# Designing a minibinder against a Vibrio RcpC/CpaB protein

The target is a Flp pilus assembly protein RcpC/CpaB domain-containing protein from Vibrio, and the sequence used may be just one domain of it. Its binding site lies mainly on β-strands, which offer both backbone hydrogen bonds and nonpolar side chains.

Target sequence: MKLNLKWLAVASLLAGPAHAAYEIQTTKGFEQTSHIYTGDTIREVGSINSFQTSGEIIVSVESAHASEVFDTVKQLDVQLVLSIDRSSDTKMVVINAGDKDLLDVQQTLQSLPGVTQVSLSAKQQDRAQ

Starting binder, 67 residues: EIYKMIILGYKLKVEIDGPLFYKFYPDGYKVTFPIDEDDDLDTIYKKAKRALYKFLRLNDKFELELQ

The predicted pose of the binder on its target:
Amino acid sequence: MKLNLKWLAVASLLAGPAHAAYEIQTTKGFEQTSHIYTGDTIREVGSINSFQTSGEIIVSVESAHASEVFDTVKQLDVQLVLSIDRSSDTKMVVINAGDKDLLDVQQTLQSLPGVTQVSLSAKQQDRAQ
Amino acid sequence: EIYKMIILGYKLKVEIDGPLFYKFYPDGYKVTFPIDEDDDLDTIYKKAKRALYKFLRLNDKFELELQ
């Protein structure tokens, strides 16, 4: 029934703190979490695929708002790794959150104007260097 | 100043992009990465190599997402 309880869940979200978009692997399986750190194994809620976090976060932002991302990266004391001009209108910014809570950093960056996506990056497994 | 580097088979012009930043253009995309004030050429090379590698990984994901 498409008219049932789904809109009530939306109302619950408006009344409470931000809910977790991820689950973290524990000895008891995957559990909801409000905190993620580098090295944790996580999956998105509803996904069967998990990955280990690298501590890097990938931000897609409109070029006109990129300076606000750079300023926020400095304020959060996270490391800027590189930026890519994806097009004339869009930049991709990669940061390393170090020992900081990845969810806190992600949510802060996602709140900035012009930011279209903030992704937690997976740890690399098989690169020959 | 401009440094000509060969990194992962790319012939790159690695050049300043403002204070404490260098840039290069793999496949026509502009990639910018930070440096520290006292970084020597060997350190700049290592940072450029790391930046190019990350660009190549991200660029592959772009192509897959367009499918």

All structures here are predicted, and each effect comes from comparing computed interfaces, not from measurement.

In the starting model, binder K30 and T32 form backbone hydrogen bonds with target D85 and S83. Binder F21 and P34 rest on target L80, and binder V31 and F55 on target I84. From the binder's helix, K54 forms a salt bridge with target E56, while L58 meets target I58 and M92. Mutations are always in the binder, and each candidate is compared with the parent sequence, the best design up to that point.

## The paired strands and the helix face

Candidate 1 carries K30I and A51E, and predicted binding is reduced. The binder adopts a different pose, losing the backbone bond from loop position 30 to target D85 and the faint contact from helix position 51 to target L82. A charged glutamate may be a poor neighbour for that leucine, although either mutation could be responsible.

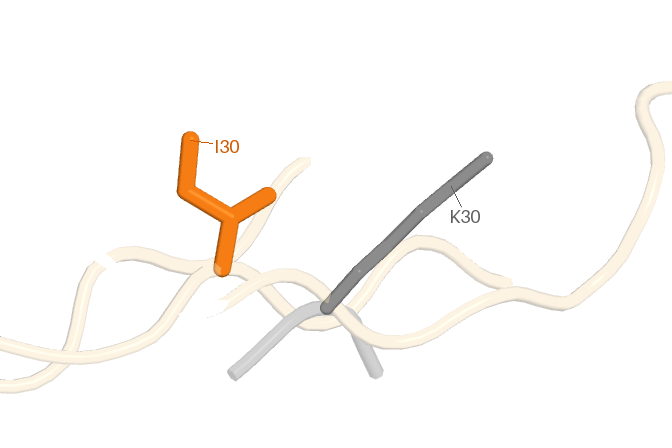
K30I in superimposed binders, with no target residue near enough to draw; close-ups show old side chains in gray, new ones in orange and target residues in blue. Dashes in these pictures mark polar contacts in a single prediction; a bond that most other predictions lack is treated as absent in the text.

With F21I and F55I, candidate 2 is predicted to bind far more weakly. The original rings, one on a strand and one on the helix, cover target L80 and I84, whereas the mutant has no reliable placement. Isoleucine is also hydrophobic, so size and shape probably matter at one or both positions.

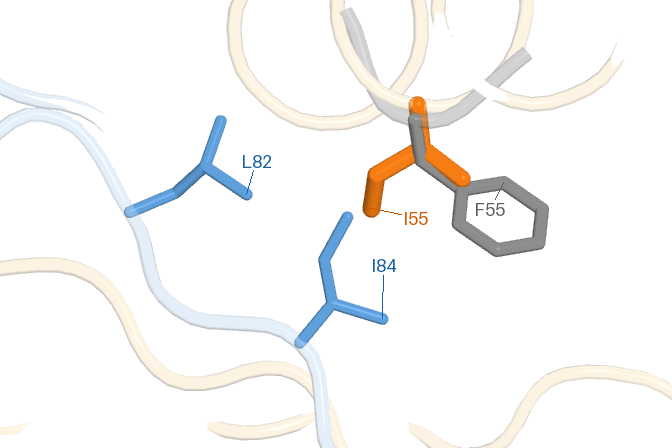
F55I overlaid near target L82 and I84.

Candidate 3 combines Y29F, T32V and F55Y, and the modelled interaction gets much weaker. In the parent, Y29 lies against target R86, T32 pairs with target S83 and F55 meets target I84. No convincing complex forms after the changes. One possible cost is the hydroxyl added at position 55, beside a side chain that cannot hydrogen-bond to it.

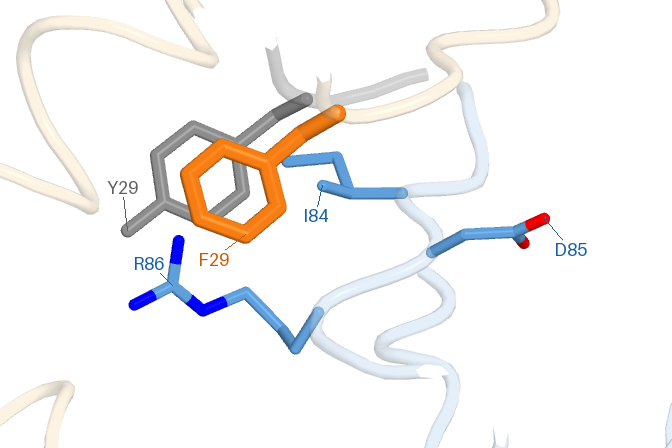
Y29F with target I84, D85 and R86.

P34Y, F55M and R57Q together reduce predicted binding in candidate 4. The binder settles elsewhere, and these positions give up their respective contacts with target L80, I84 and Q124. A bulky tyrosine in place of proline and a flexible methionine in place of a ring may both disturb the nonpolar fit.

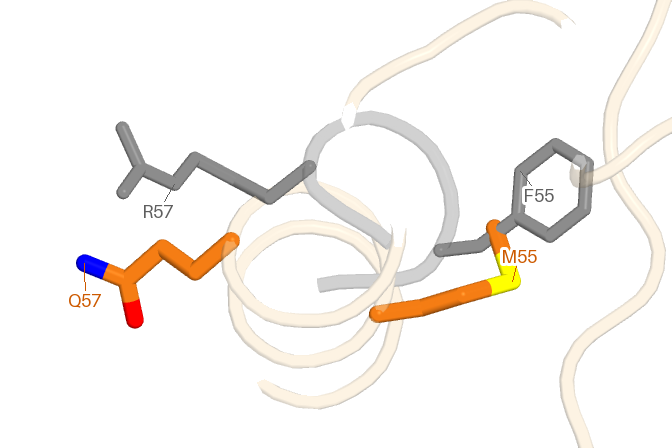
R57Q and F55M in superimposed binders, with no target residue within drawing range.

Candidate 5 introduces K30V, L58P and F62E, and predicted binding is sharply reduced. The parent's contacts from K30 to target D85, L58 to target I58 and M92, and F62 to target R86 give way to an uncertain pose. Proline lacks the amide hydrogen that a helix needs, making L58P a plausible but unisolated cause.

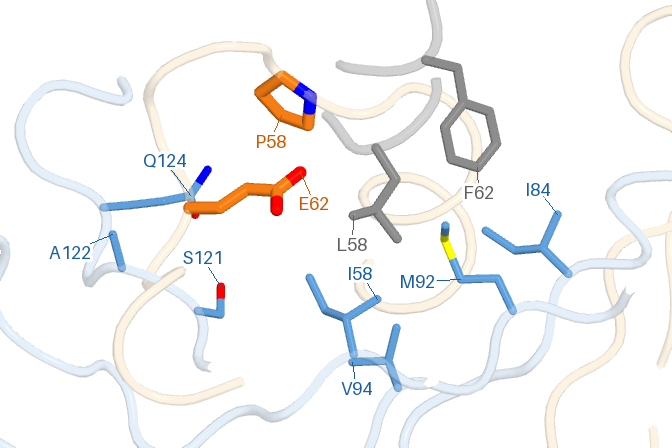
L58P and F62E overlaid near target I58, I84, M92 and V94.

## The helix beside target E56 and Q124

For candidate 6, K54E and R57N, the modelled interaction gets weaker. Binder E54 still touches target L82, but the salt bridge to target E56 becomes a meeting of like charges. The shorter N57 only grazes target Q124, and the pose shifts. The charge reversal is the most natural explanation.

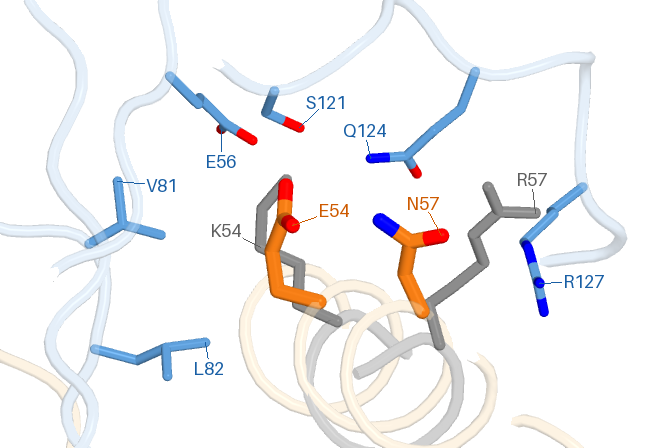
K54E and R57N with target E56, V81, L82 and Q124.

Candidate 7, with T32Q, R57E and N59F, is predicted to bind more tightly. Binder Q32 keeps the backbone bond to target S83, E57 lies against target Q124, and F59 makes no lasting contact. Binder F21 now reaches F70 on a target helix as well as L80. That extra nonpolar packing may outweigh placing E57 near the like charge of target E56, though no single mutation can be credited. This becomes the parent sequence.

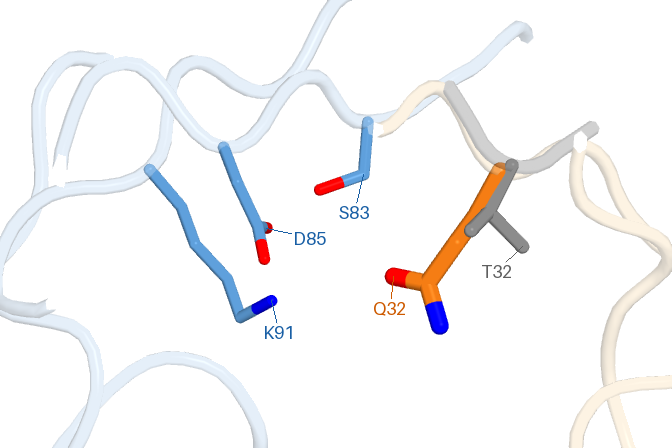
T32Q with target S83, D85 and K91.

## The nonpolar patch and its rim

Candidate 8 makes F21Q, Y29F and L58V, and predicted binding is reduced. In the resulting new pose, position 21 leaves target F70 and L80, position 29 loses its light touch on target I84 and D85, and position 58 leaves target I58. Polar glutamine and short valine probably cover these nonpolar surfaces less well.

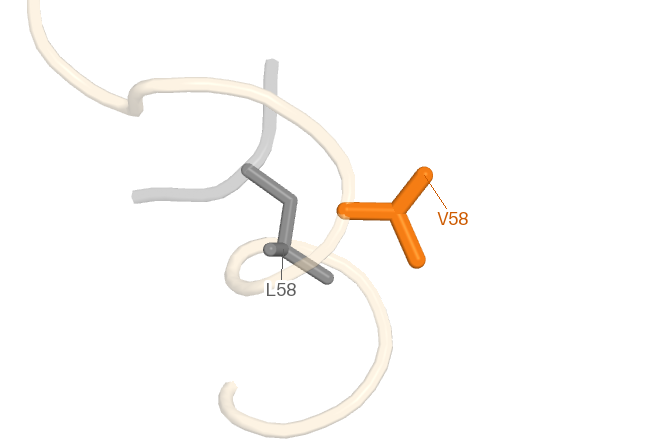
L58V in superimposed binders, with no target residue close enough to show.

Candidate 9 pairs I2V with the reversion E57R and is predicted to bind more weakly. Position 2 stays clear of the target. Binder R57 removes the like-charge pairing and hydrogen-bonds to target Q124, while binder Y29 gains contact with target R86 and Q32 gains a hydrogen bond to target S83. However, binder F21 loses target F70, which suggests that this packing is worth more than the added polar contacts.

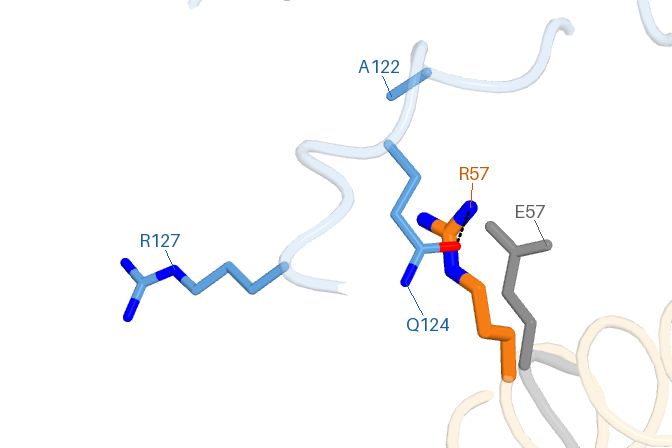
E57R with target A122, Q124 and R127.

E1Q, A51V and D60K improve predicted binding in candidate 10. Positions 1 and 60 have no steady target contact before or after. Position 51 packs against target L82 in both designs, and valine may fill that space better than alanine. The two distant changes also make the binder less negative, so the source of the gain is uncertain. All three are carried into the new parent sequence.

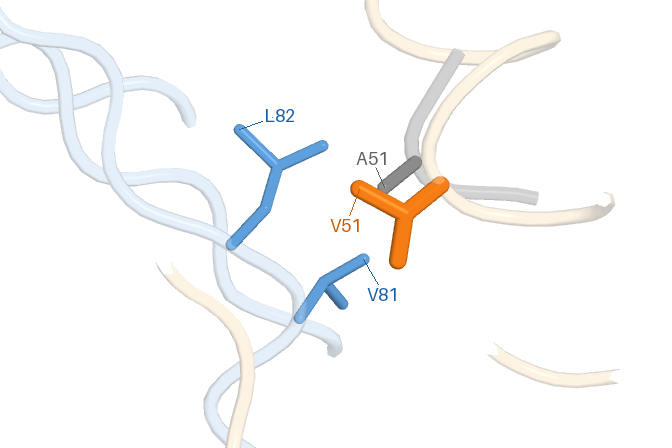
A51V beside target V81 and L82.

## Binder F21 and the strand edge

In candidate 11, F21H and F33L make the modelled interaction much weaker. The parent's F21 spans target F70 and L80, and its F33 just brushes target V81; the mutant cannot be placed with confidence. Histidine keeps a ring but is smaller and more polar, which may suit this patch poorly.

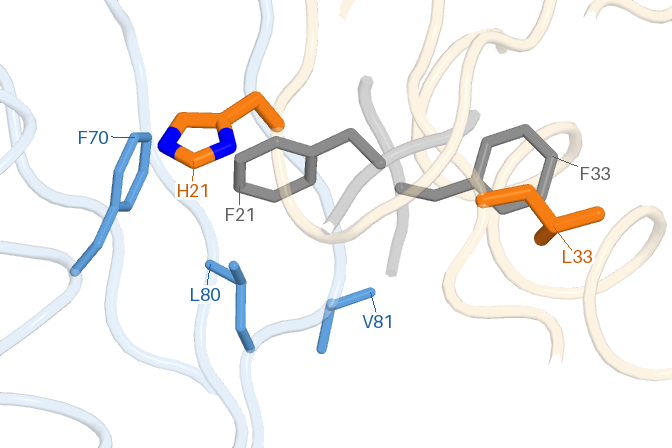
F21H and F33L overlaid near target F70, L80 and V81.

Candidate 12 contains F21Y, K30M and F62M, and is predicted to bind far more weakly. Binder M30 retains the backbone bond to target D85, and M62 adds target M92 to its contact with R86. Binder Y29 gains packing on target I84, and Q32 a hydrogen bond to target S83. Yet Y21 touches target L80 without reaching F70. As in candidate 9, weaker predicted binding accompanies the loss of that contact despite gains elsewhere.

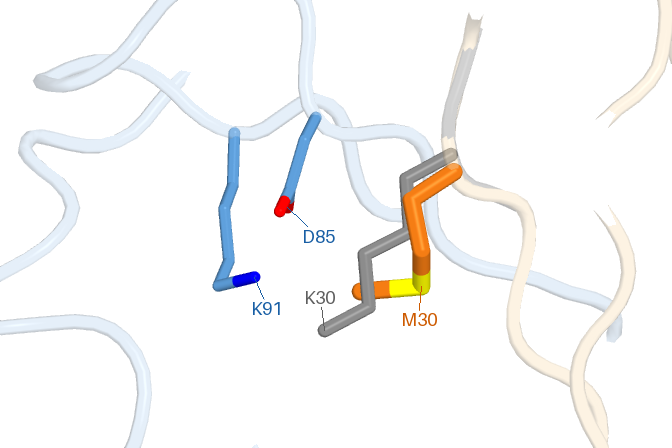
K30M with target D85 and K91.

With L20I, F21L and K30Y, predicted binding for candidate 13 falls steeply. Loop residue L20 has no steady contact in the parent, but F21 covers target F70 and L80, and K30 pairs with target D85. The mutant has no dependable pose. Leucine may be too small to replace the ring, and tyrosine removes a positive charge beside the aspartate.

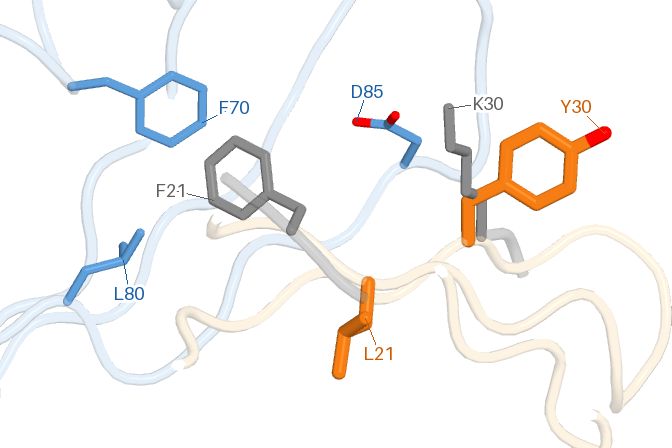
K30Y and F21L with target F70, L80 and D85.

Candidate 14 rewrites a continuous stretch with K30A, V31Y and Q32W, and the modelled interaction gets far weaker. These positions normally meet target D85, I84 and S83 in turn, but the binder's location is now uncertain. Although the pairing uses backbone atoms, two large aromatic side chains could keep the strands from approaching closely.

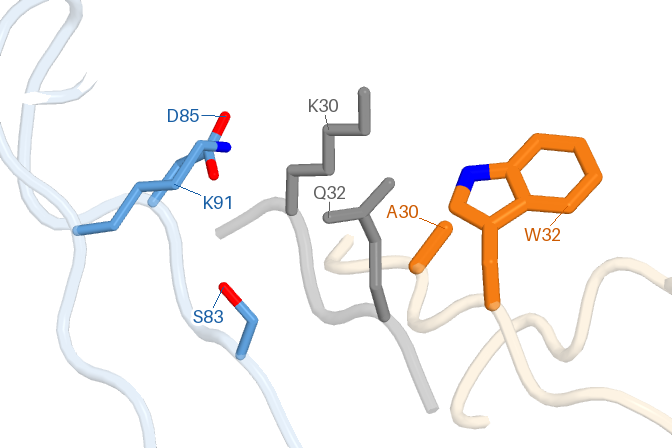
K30A and Q32W overlaid near target S83, D85 and K91.

F21Y, V31K and F55N greatly reduce predicted binding in candidate 15. No trustworthy pose remains. Binder V31 and F55 share target I84 in the parent, so lysine and asparagine probably leave it without a nonpolar partner. The tyrosine at position 21 may add a further cost at target F70 and L80.

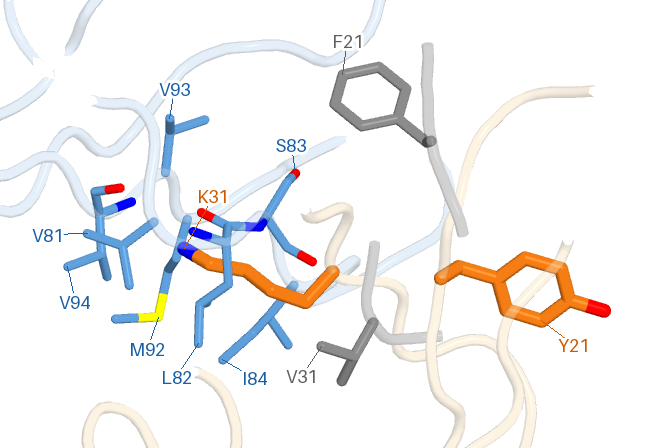
F21Y and V31K overlaid near target V81, L82, S83 and I84.

## Binder K54 and positions outside the site

Candidate 16, F21M with K54H, is predicted to bind much more weakly. The model no longer settles on a complex, whereas the parent has F21 on target F70 and L80, and K54 on target E56 and L82. Methionine lacks a flat ring, and histidine, shorter than lysine and mostly uncharged at neutral pH, is unlikely to sustain the salt bridge.

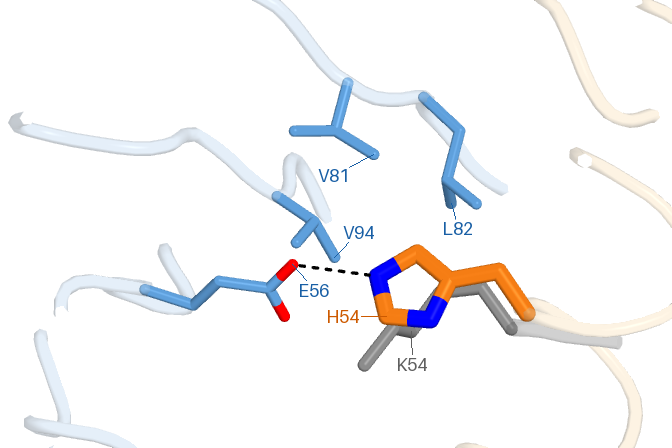
K54H with target E56, V81, L82 and V94.

Candidate 17 combines F21H with K54H, and predicted binding is again greatly reduced. The same parental contacts are at stake, and the pose is again unresolved. Because both candidates also replace F21, neither reveals the cost of K54H alone.

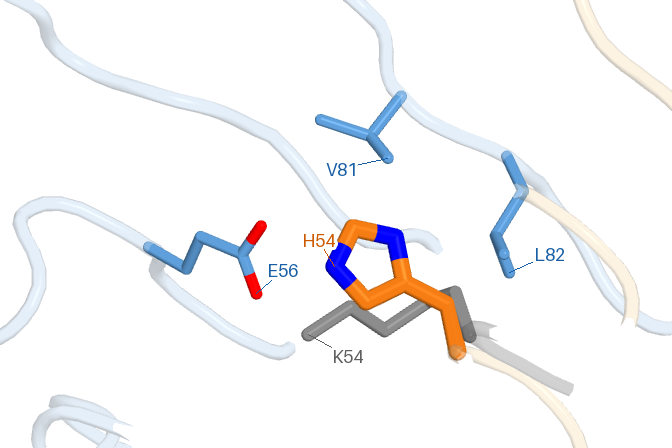
K54H beside target E56, V81 and L82.

For candidate 18, K11N and I35R, the modelled interaction gets stronger. Neither strand position 11 nor loop position 35 holds a steady target contact before or after, so the contacts do not explain the gain. Both mutations are kept.

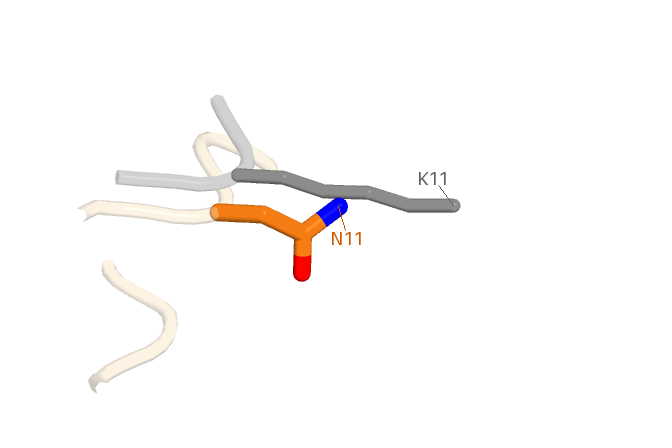
K11N, with no target residue near enough to appear.

## The assembled interface

Candidate 18 is the best design overall, with a confidently modelled interface and far tighter predicted binding than the start. It carries E1Q, K11N, T32Q, I35R, A51V, R57E, N59F and D60K.

Final binder: QIYKMIILGYNLKVEIDGPLFYKFYPDGYKVQFPRDEDDDLDTIYKKAKRVLYKFLELFKKFELELQ

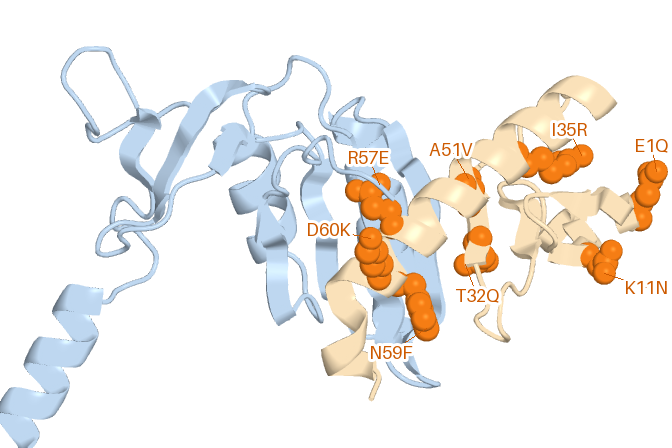
The final complex, with the target in pale blue, the binder in pale orange and side chains that differ from the start as orange spheres.

The predictions favor a binder that pairs with the target's strand and covers the nonpolar side chains around it. Binder K30 and Q32 supply backbone bonds to target D85 and S83, with a compact V31 between them on target I84. Position 21 is best served by phenylalanine reaching both target F70 and L80, with P34 also on L80.

On the binder's helix, the models favor V51 and L58 against target L82, F55 against target I84, and F62 against target M92. Position 54 suits a long, positive side chain that can lie along target L82 and form a salt bridge with target E56.

The predictions argue against replacing F21 or F55, even with similar residues, and against acidic or mostly neutral residues at 54, bulky aromatics at 31 and 32, charge at 31 or 51, and proline at 58. Since every candidate changes several positions, these preferences are inferred from combinations. Their most useful pattern is that extra contacts at the rim do not appear to compensate for losing the packing on target F70.